Q: The target is a helix-turn-helix type 11 domain-containing protein: MEYIDNNNDYIEKIVKILKEHPEGLSINEIAKALKVHRHTVVKYIYQLIGLDLLCQRKIGPVKLCYLKRNDSKVPK

The starting antibody Fv, with heavy (HC) and light (LC) chains each numbered sequentially, is: VH: QVQLVQSGAEVKKPGASVKVSCKASGYTFTKSYMVWVRQAPGQGLEWMGDLLVKLGITFYSENFKGRVTMTRDTSTSTVYMELSSLRSEDTAVYYCARDYDGRSYLDHWGQGTLVTVSS VL: DIQMTQSPSSLSASVGDRVTITCQASQDIYSYLSWYQQKPGKAPKLLIYYADSLEDGVPSRFSGSGSGQDYTLTISSLQPEDFATYYCLQGWLIPWTFGQGTKLEIK

A: Every structure and outcome here is a computed prediction, with no experimental confirmation.

Q: Is HC Ile57Tyr predicted to let the binder engage the target more strongly?

A: No, far less strongly. In CDR-H2, Ile57 rests against Glu12, Val15 and Lys16 on a target helix. With tyrosine, the binder has no reliable placement, which suggests that the long, flat ring cannot fit where the compact, branched side chain does. The starting sequence remains the working design.

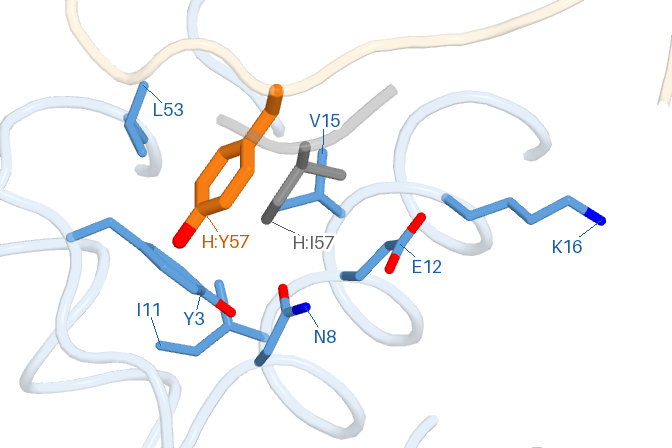
HC Ile57Tyr near target Glu12, Val15 and Lys16, with the old side chain gray, the new one orange and target residues blue. Throughout, dashed lines are the polar contacts of just the one model drawn; some don't hold up in repeat predictions, and the text doesn't count them.

Q: With HC Leu55Ala and HC Phe59His, would the modelled complex be more or less stable?

A: Much less stable, so both are dropped. In CDR-H2, Leu55 meets target Leu53, while Phe59 lies against target Lys16 and Lys19. Alanine shortens one hydrophobic side chain, and histidine makes the other smaller and more polar. The candidate has no dependable binding geometry, and either change could be responsible.

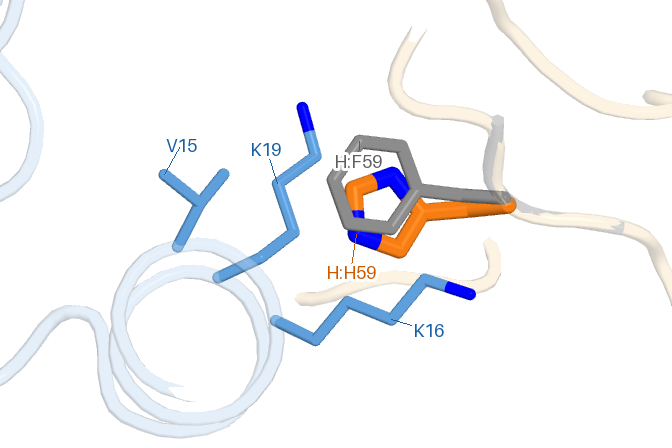
HC Phe59His overlaid on the earlier pose, beside target Val15, Lys16 and Lys19.

Q: Can HC Asp101Gly with LC Ile94Val be expected to benefit engagement?

A: No, the pair is predicted to be detrimental and is not kept. Asp101, in CDR-H3, sits near the similarly charged target Asp52. Glycine removes that pairing but only grazes target Lys68 and Arg69. In CDR-L3, valine keeps Ile94's contact with target Lys19, using a smaller side chain. Lost bulk or a looser loop may outweigh any electrostatic relief.

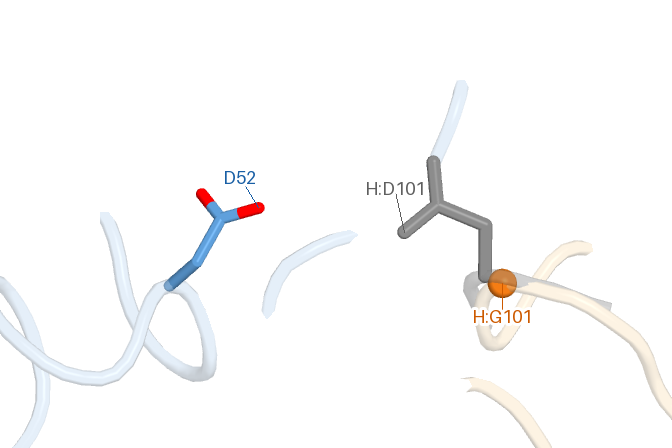
HC Asp101Gly beside target Asp52.

Q: Should HC Leu52Ala strengthen binding in the prediction?

A: No, it weakens it greatly and is discarded. This CDR-H2 leucine makes a hydrophobic contact with target Leu53, and with alanine the complex can no longer be placed with confidence. Since the change comes alone, it points to a real need for leucine's reach, probably to keep water off that nonpolar patch.

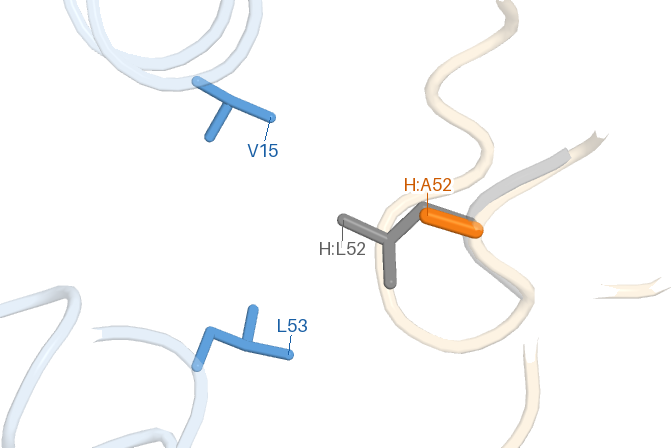
HC Leu52Ala overlaid on the earlier pose, near target Val15 and Leu53.

Q: What would HC Leu55Tyr and LC Ile94Gln do to the computed stability?

A: Lower it sharply, so the working design stands. Leu55's contact with target Leu53 and Ile94's with target Lys19 give way to an uncertain arrangement. Tyrosine may crowd the first site, and glutamine may be too polar against the lysine's hydrocarbon stem, but the two effects cannot be separated.

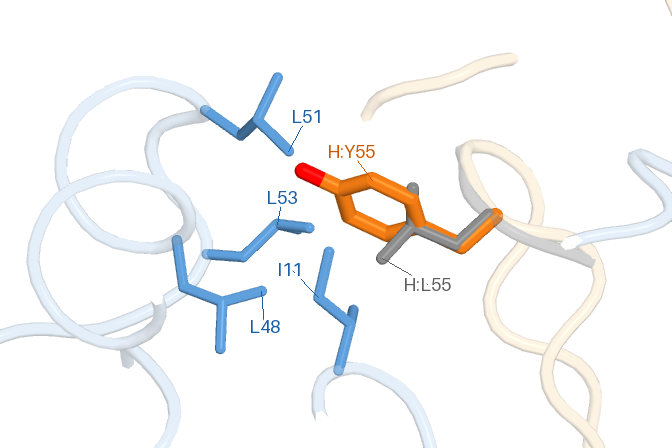
HC Leu55Tyr overlaid on the earlier pose, among target Ile11, Leu48, Leu51 and Leu53.

Q: Do the predictions regard HC Gly56Asn with HC Phe59Gly as beneficial?

A: No, as severely detrimental, and neither is retained. Gly56 has no consistent target contact, though glycine can permit a turn that other residues strain. Glycine at 59 removes the whole ring lying against target Lys16 and Lys19. No trustworthy pose emerges, plausibly through lost packing, a distorted CDR-H2, or both.

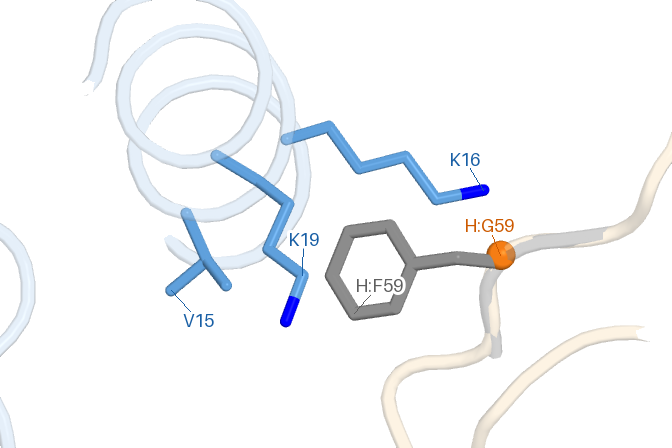
HC Phe59Gly overlaid on the earlier pose, near target Val15, Lys16 and Lys19.

Q: Are LC Ser31Asp and LC Leu93Asn expected to tighten engagement?

A: Yes, predicted binding is stronger, and this becomes the working design. Position 31, in CDR-L1, makes no lasting target contact before or after. In CDR-L3, Leu93 touches target Glu20 and Pro22, whereas asparagine keeps only Pro22. Elsewhere, HC Asp101 gains a backbone-to-backbone hydrogen bond with target Asn70. A small adjustment in fit may be involved, since the local contacts do not explain the gain.

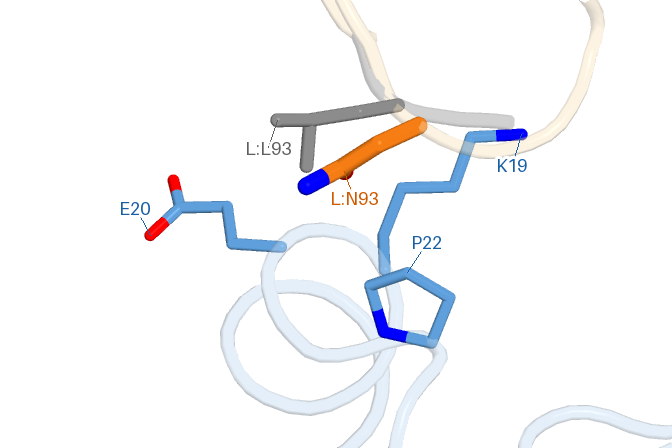
LC Leu93Asn near target Lys19, Glu20 and Pro22.

Q: If HC Lys54Leu and HC Thr58Pro went in, would the predicted complex be more or less stable?

A: More stable, and both join the working design. At this point Lys54 lies against target Leu51 and Leu53. Leucine keeps those contacts without bringing a charge to a hydrophobic surface. Position 58 brushes target Lys16 either way, though proline may stiffen CDR-H2. LC Trp92 also picks up target Pro75. The credit belongs to the pair.

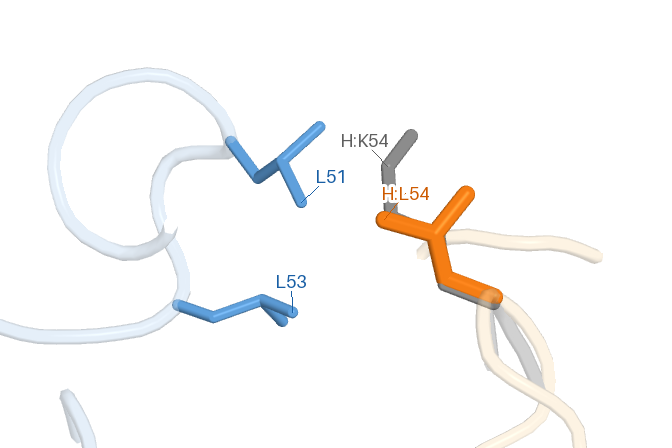
HC Lys54Leu beside target Leu51 and Leu53.

Q: Are HC Asp50His and HC Phe59Leu beneficial, as modelled?

A: No, they are highly detrimental and are set aside. Asp50, in CDR-H2, forms a salt bridge with target Lys19, which a mostly neutral histidine is unlikely to replace. Leucine also lacks the flat face that Phe59 now presents to target Val15, Lys16 and Lys19. The pose becomes unreliable, perhaps because both changes disturb the hold on the same lysine.

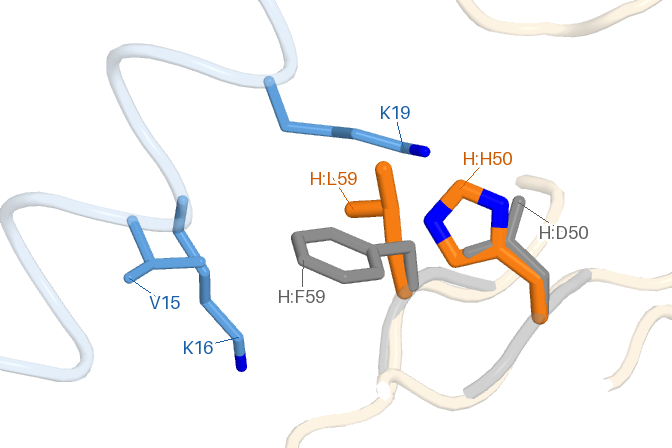
HC Asp50His and Phe59Leu overlaid on the earlier pose, near target Val15, Lys16 and Lys19.

Q: Will HC Leu55Asn and HC Asp101Asn give stronger predicted binding?

A: No, far weaker, and the working design is unchanged. Asparagine at 55 puts a polar group where leucine meets target Leu53. At 101 it removes the charge near target Asp52, but alters a residue that now touches and hydrogen-bonds to target Asn70. No convincing pose results. Leu55 looks important, although each of its replacements comes with another change.

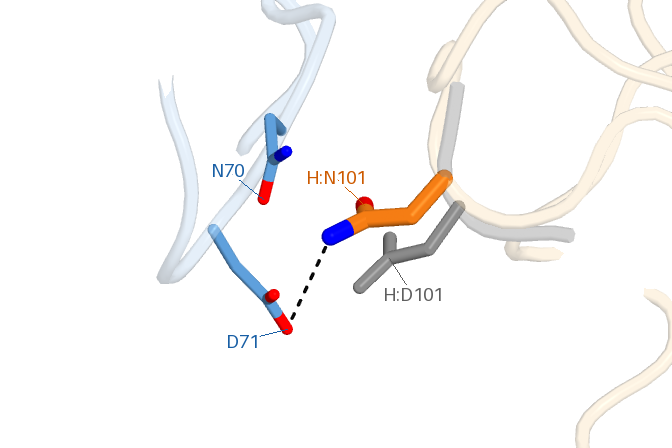
HC Asp101Asn near target Asn70 and Asp71.

Q: Would HC Ile57Lys with LC Tyr32Asp raise or lower the modelled stability?

A: Lower it greatly, so neither stays. Lysine brings a positive charge to Ile57's site beside target Glu12, Val15 and Lys16. In CDR-L1, Tyr32 leans on target Arg69 and Pro75 and hydrogen-bonds to target Asp71, which an aspartate could repel. The binder's position is left uncertain, and either mismatch might account for it.

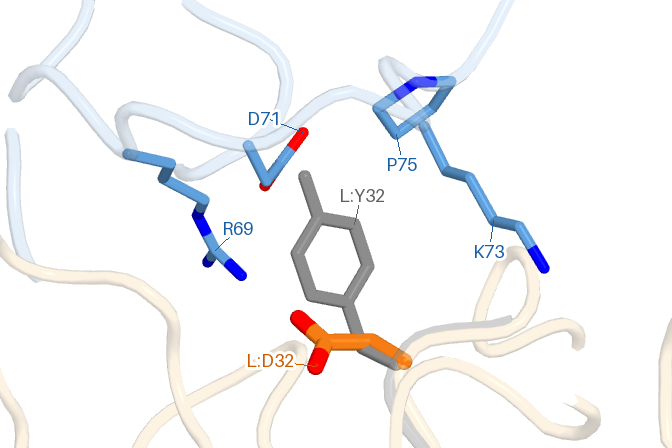
LC Tyr32Asp overlaid on the earlier pose, near target Arg69, Asp71, Lys73 and Pro75.

Q: Can LC Tyr32Arg be regarded as beneficial in the prediction?

A: Yes, it is beneficial and enters the working design. Arginine trades tyrosine's packing and hydrogen bond for a salt bridge with target Asp71, and HC Asp101 gains one with target Lys68. There are costs: Arg32 sits near the positive target Arg69, and HC Lys31 near target Lys68. LC Gly91 and Trp92 also lose backbone hydrogen bonds to target Arg69, and Trp92 leaves target Pro75. The new charge pairs apparently outweigh all this.

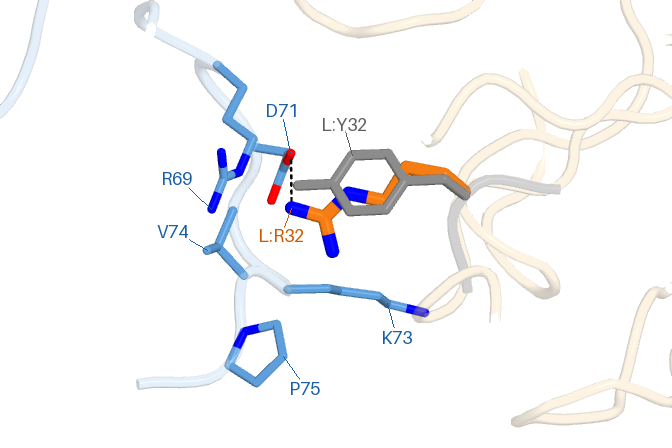
LC Tyr32Arg among target Arg69, Asp71, Lys73, Val74 and Pro75.

Q: Are HC Phe59Asn and LC Asn93Met predicted to strengthen engagement?

A: No, they weaken it substantially and are left out. Where Phe59 covers target Val15, Lys16 and Lys19, asparagine only skims the lysines. Methionine at 93 touches target Pro22 just as asparagine does. That makes the missing ring the likelier cause, though it is not isolated.

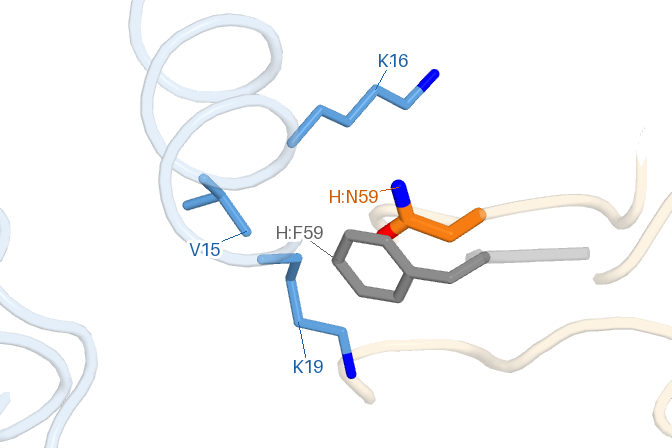
HC Phe59Asn near target Val15, Lys16 and Lys19.

Q: With HC Phe59Tyr and HC Asp101Ile, is the computed complex more or less stable?

A: More stable, and both are carried forward. Tyrosine keeps a ring against target Lys16 and Lys19, gives up Val15, and reaches target Glu20 with packing and a hydrogen bond. Isoleucine sacrifices Asp101's salt bridge with target Lys68, but removes the charge near target Asp52 and nestles against target Leu53 and Lys68.

Around them, HC Leu52 gains target Val15, HC Gly102 forms a backbone hydrogen bond with target Asn70, and LC Arg32 settles against target Arg69. HC Lys31 is no longer close to target Lys68, while HC Leu54 loses target Leu53. Both changes plausibly help, in unknown proportions.

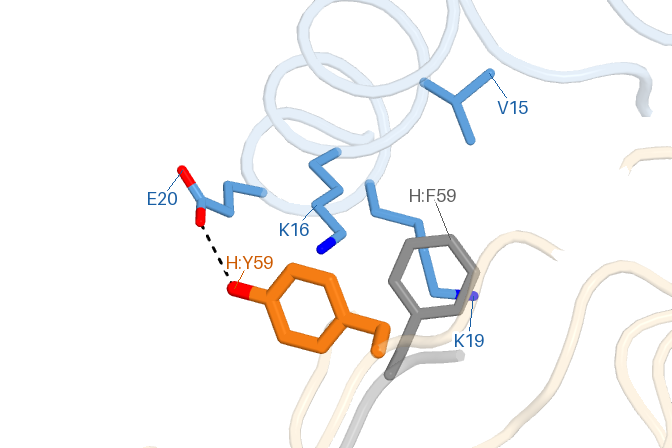
HC Phe59Tyr beside target Val15, Lys16, Lys19 and Glu20.

Q: Can HC Leu52Thr with LC Tyr50Phe be expected to benefit engagement?

A: No, the predicted effect is strongly detrimental, and the working design stays. Threonine exchanges Leu52's contacts with target Val15 and Leu53 for a hydrogen bond to target Lys19. In CDR-L2, Tyr50 touches target Asp71 and makes a backbone hydrogen bond with target Lys73; phenylalanine lies along target Asp71, Ser72 and Lys73 without that bond.

The pose shifts. HC Ile101 leaves target Leu53 and Lys68 for Asn70, and LC Arg32 stops packing against target Arg69. HC Leu54 regains target Leu53 and LC Trp92 its bond to target Arg69, apparently without compensating. Given the alanine result, shortening Leu52 is a reasonable suspect.

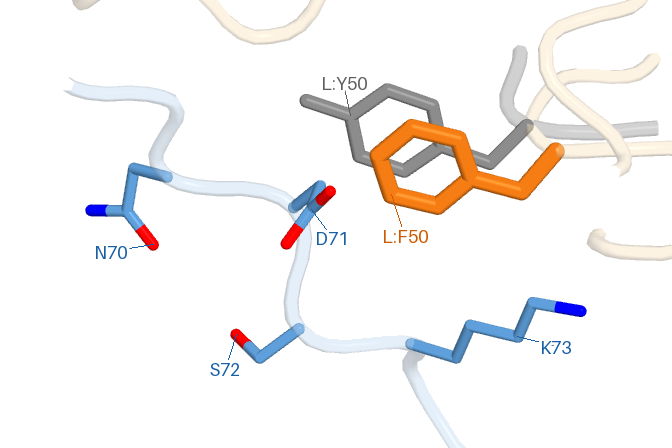
LC Tyr50Phe near target Asn70, Asp71, Ser72 and Lys73.

Q: Which design is best overall?

A: The one carrying HC Lys54Leu, Thr58Pro, Phe59Tyr and Asp101Ile, with LC Ser31Asp, Tyr32Arg and Leu93Asn. It has a confidently modelled interface and is predicted to bind far better than the start.

Its sequence is: VH: QVQLVQSGAEVKKPGASVKVSCKASGYTFTKSYMVWVRQAPGQGLEWMGDLLVLLGIPYYSENFKGRVTMTRDTSTSTVYMELSSLRSEDTAVYYCARDYIGRSYLDHWGQGTLVTVSS VL: DIQMTQSPSSLSASVGDRVTITCQASQDIYDRLSWYQQKPGKAPKLLIYYADSLEDGVPSRFSGSGSGQDYTLTISSLQPEDFATYYCLQGWNIPWTFGQGTKLEIK

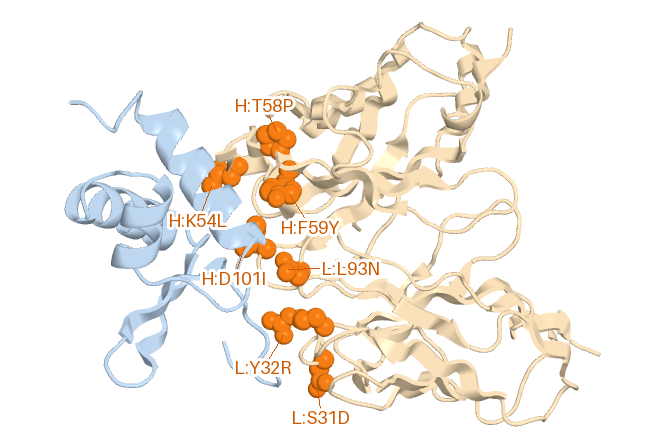
The whole final complex, with the target pale blue, the binder pale orange and side chains that differ from the start as orange spheres.

Q: What does this target want from a binder?

A: The predictions favor aliphatic side chains over target Val15, Leu51 and Leu53: leucines at HC 52, 54 and 55, and isoleucines at HC 57 and 101. Along the target helix bearing Lys16, Lys19 and Glu20, they favor a large aromatic ring at HC 59, with tyrosine adding a hydrogen bond, and keeping HC Asp50 and LC Ile94 against Lys19.

In the target's loops, Asp71 suits arginine at LC 32. The best design also pairs LC Asp52 with target Lys73, retains LC Tyr50 beside it, and rests LC Trp92 on target Pro22, Glu23 and Arg69.

They disfavor shrinking HC Leu52, putting a bulky ring at HC 57 and, less certainly because those changes come in pairs, replacing HC Leu55, removing the acid at HC 50, placing an acid at LC 32 or using a smaller side chain at HC 59.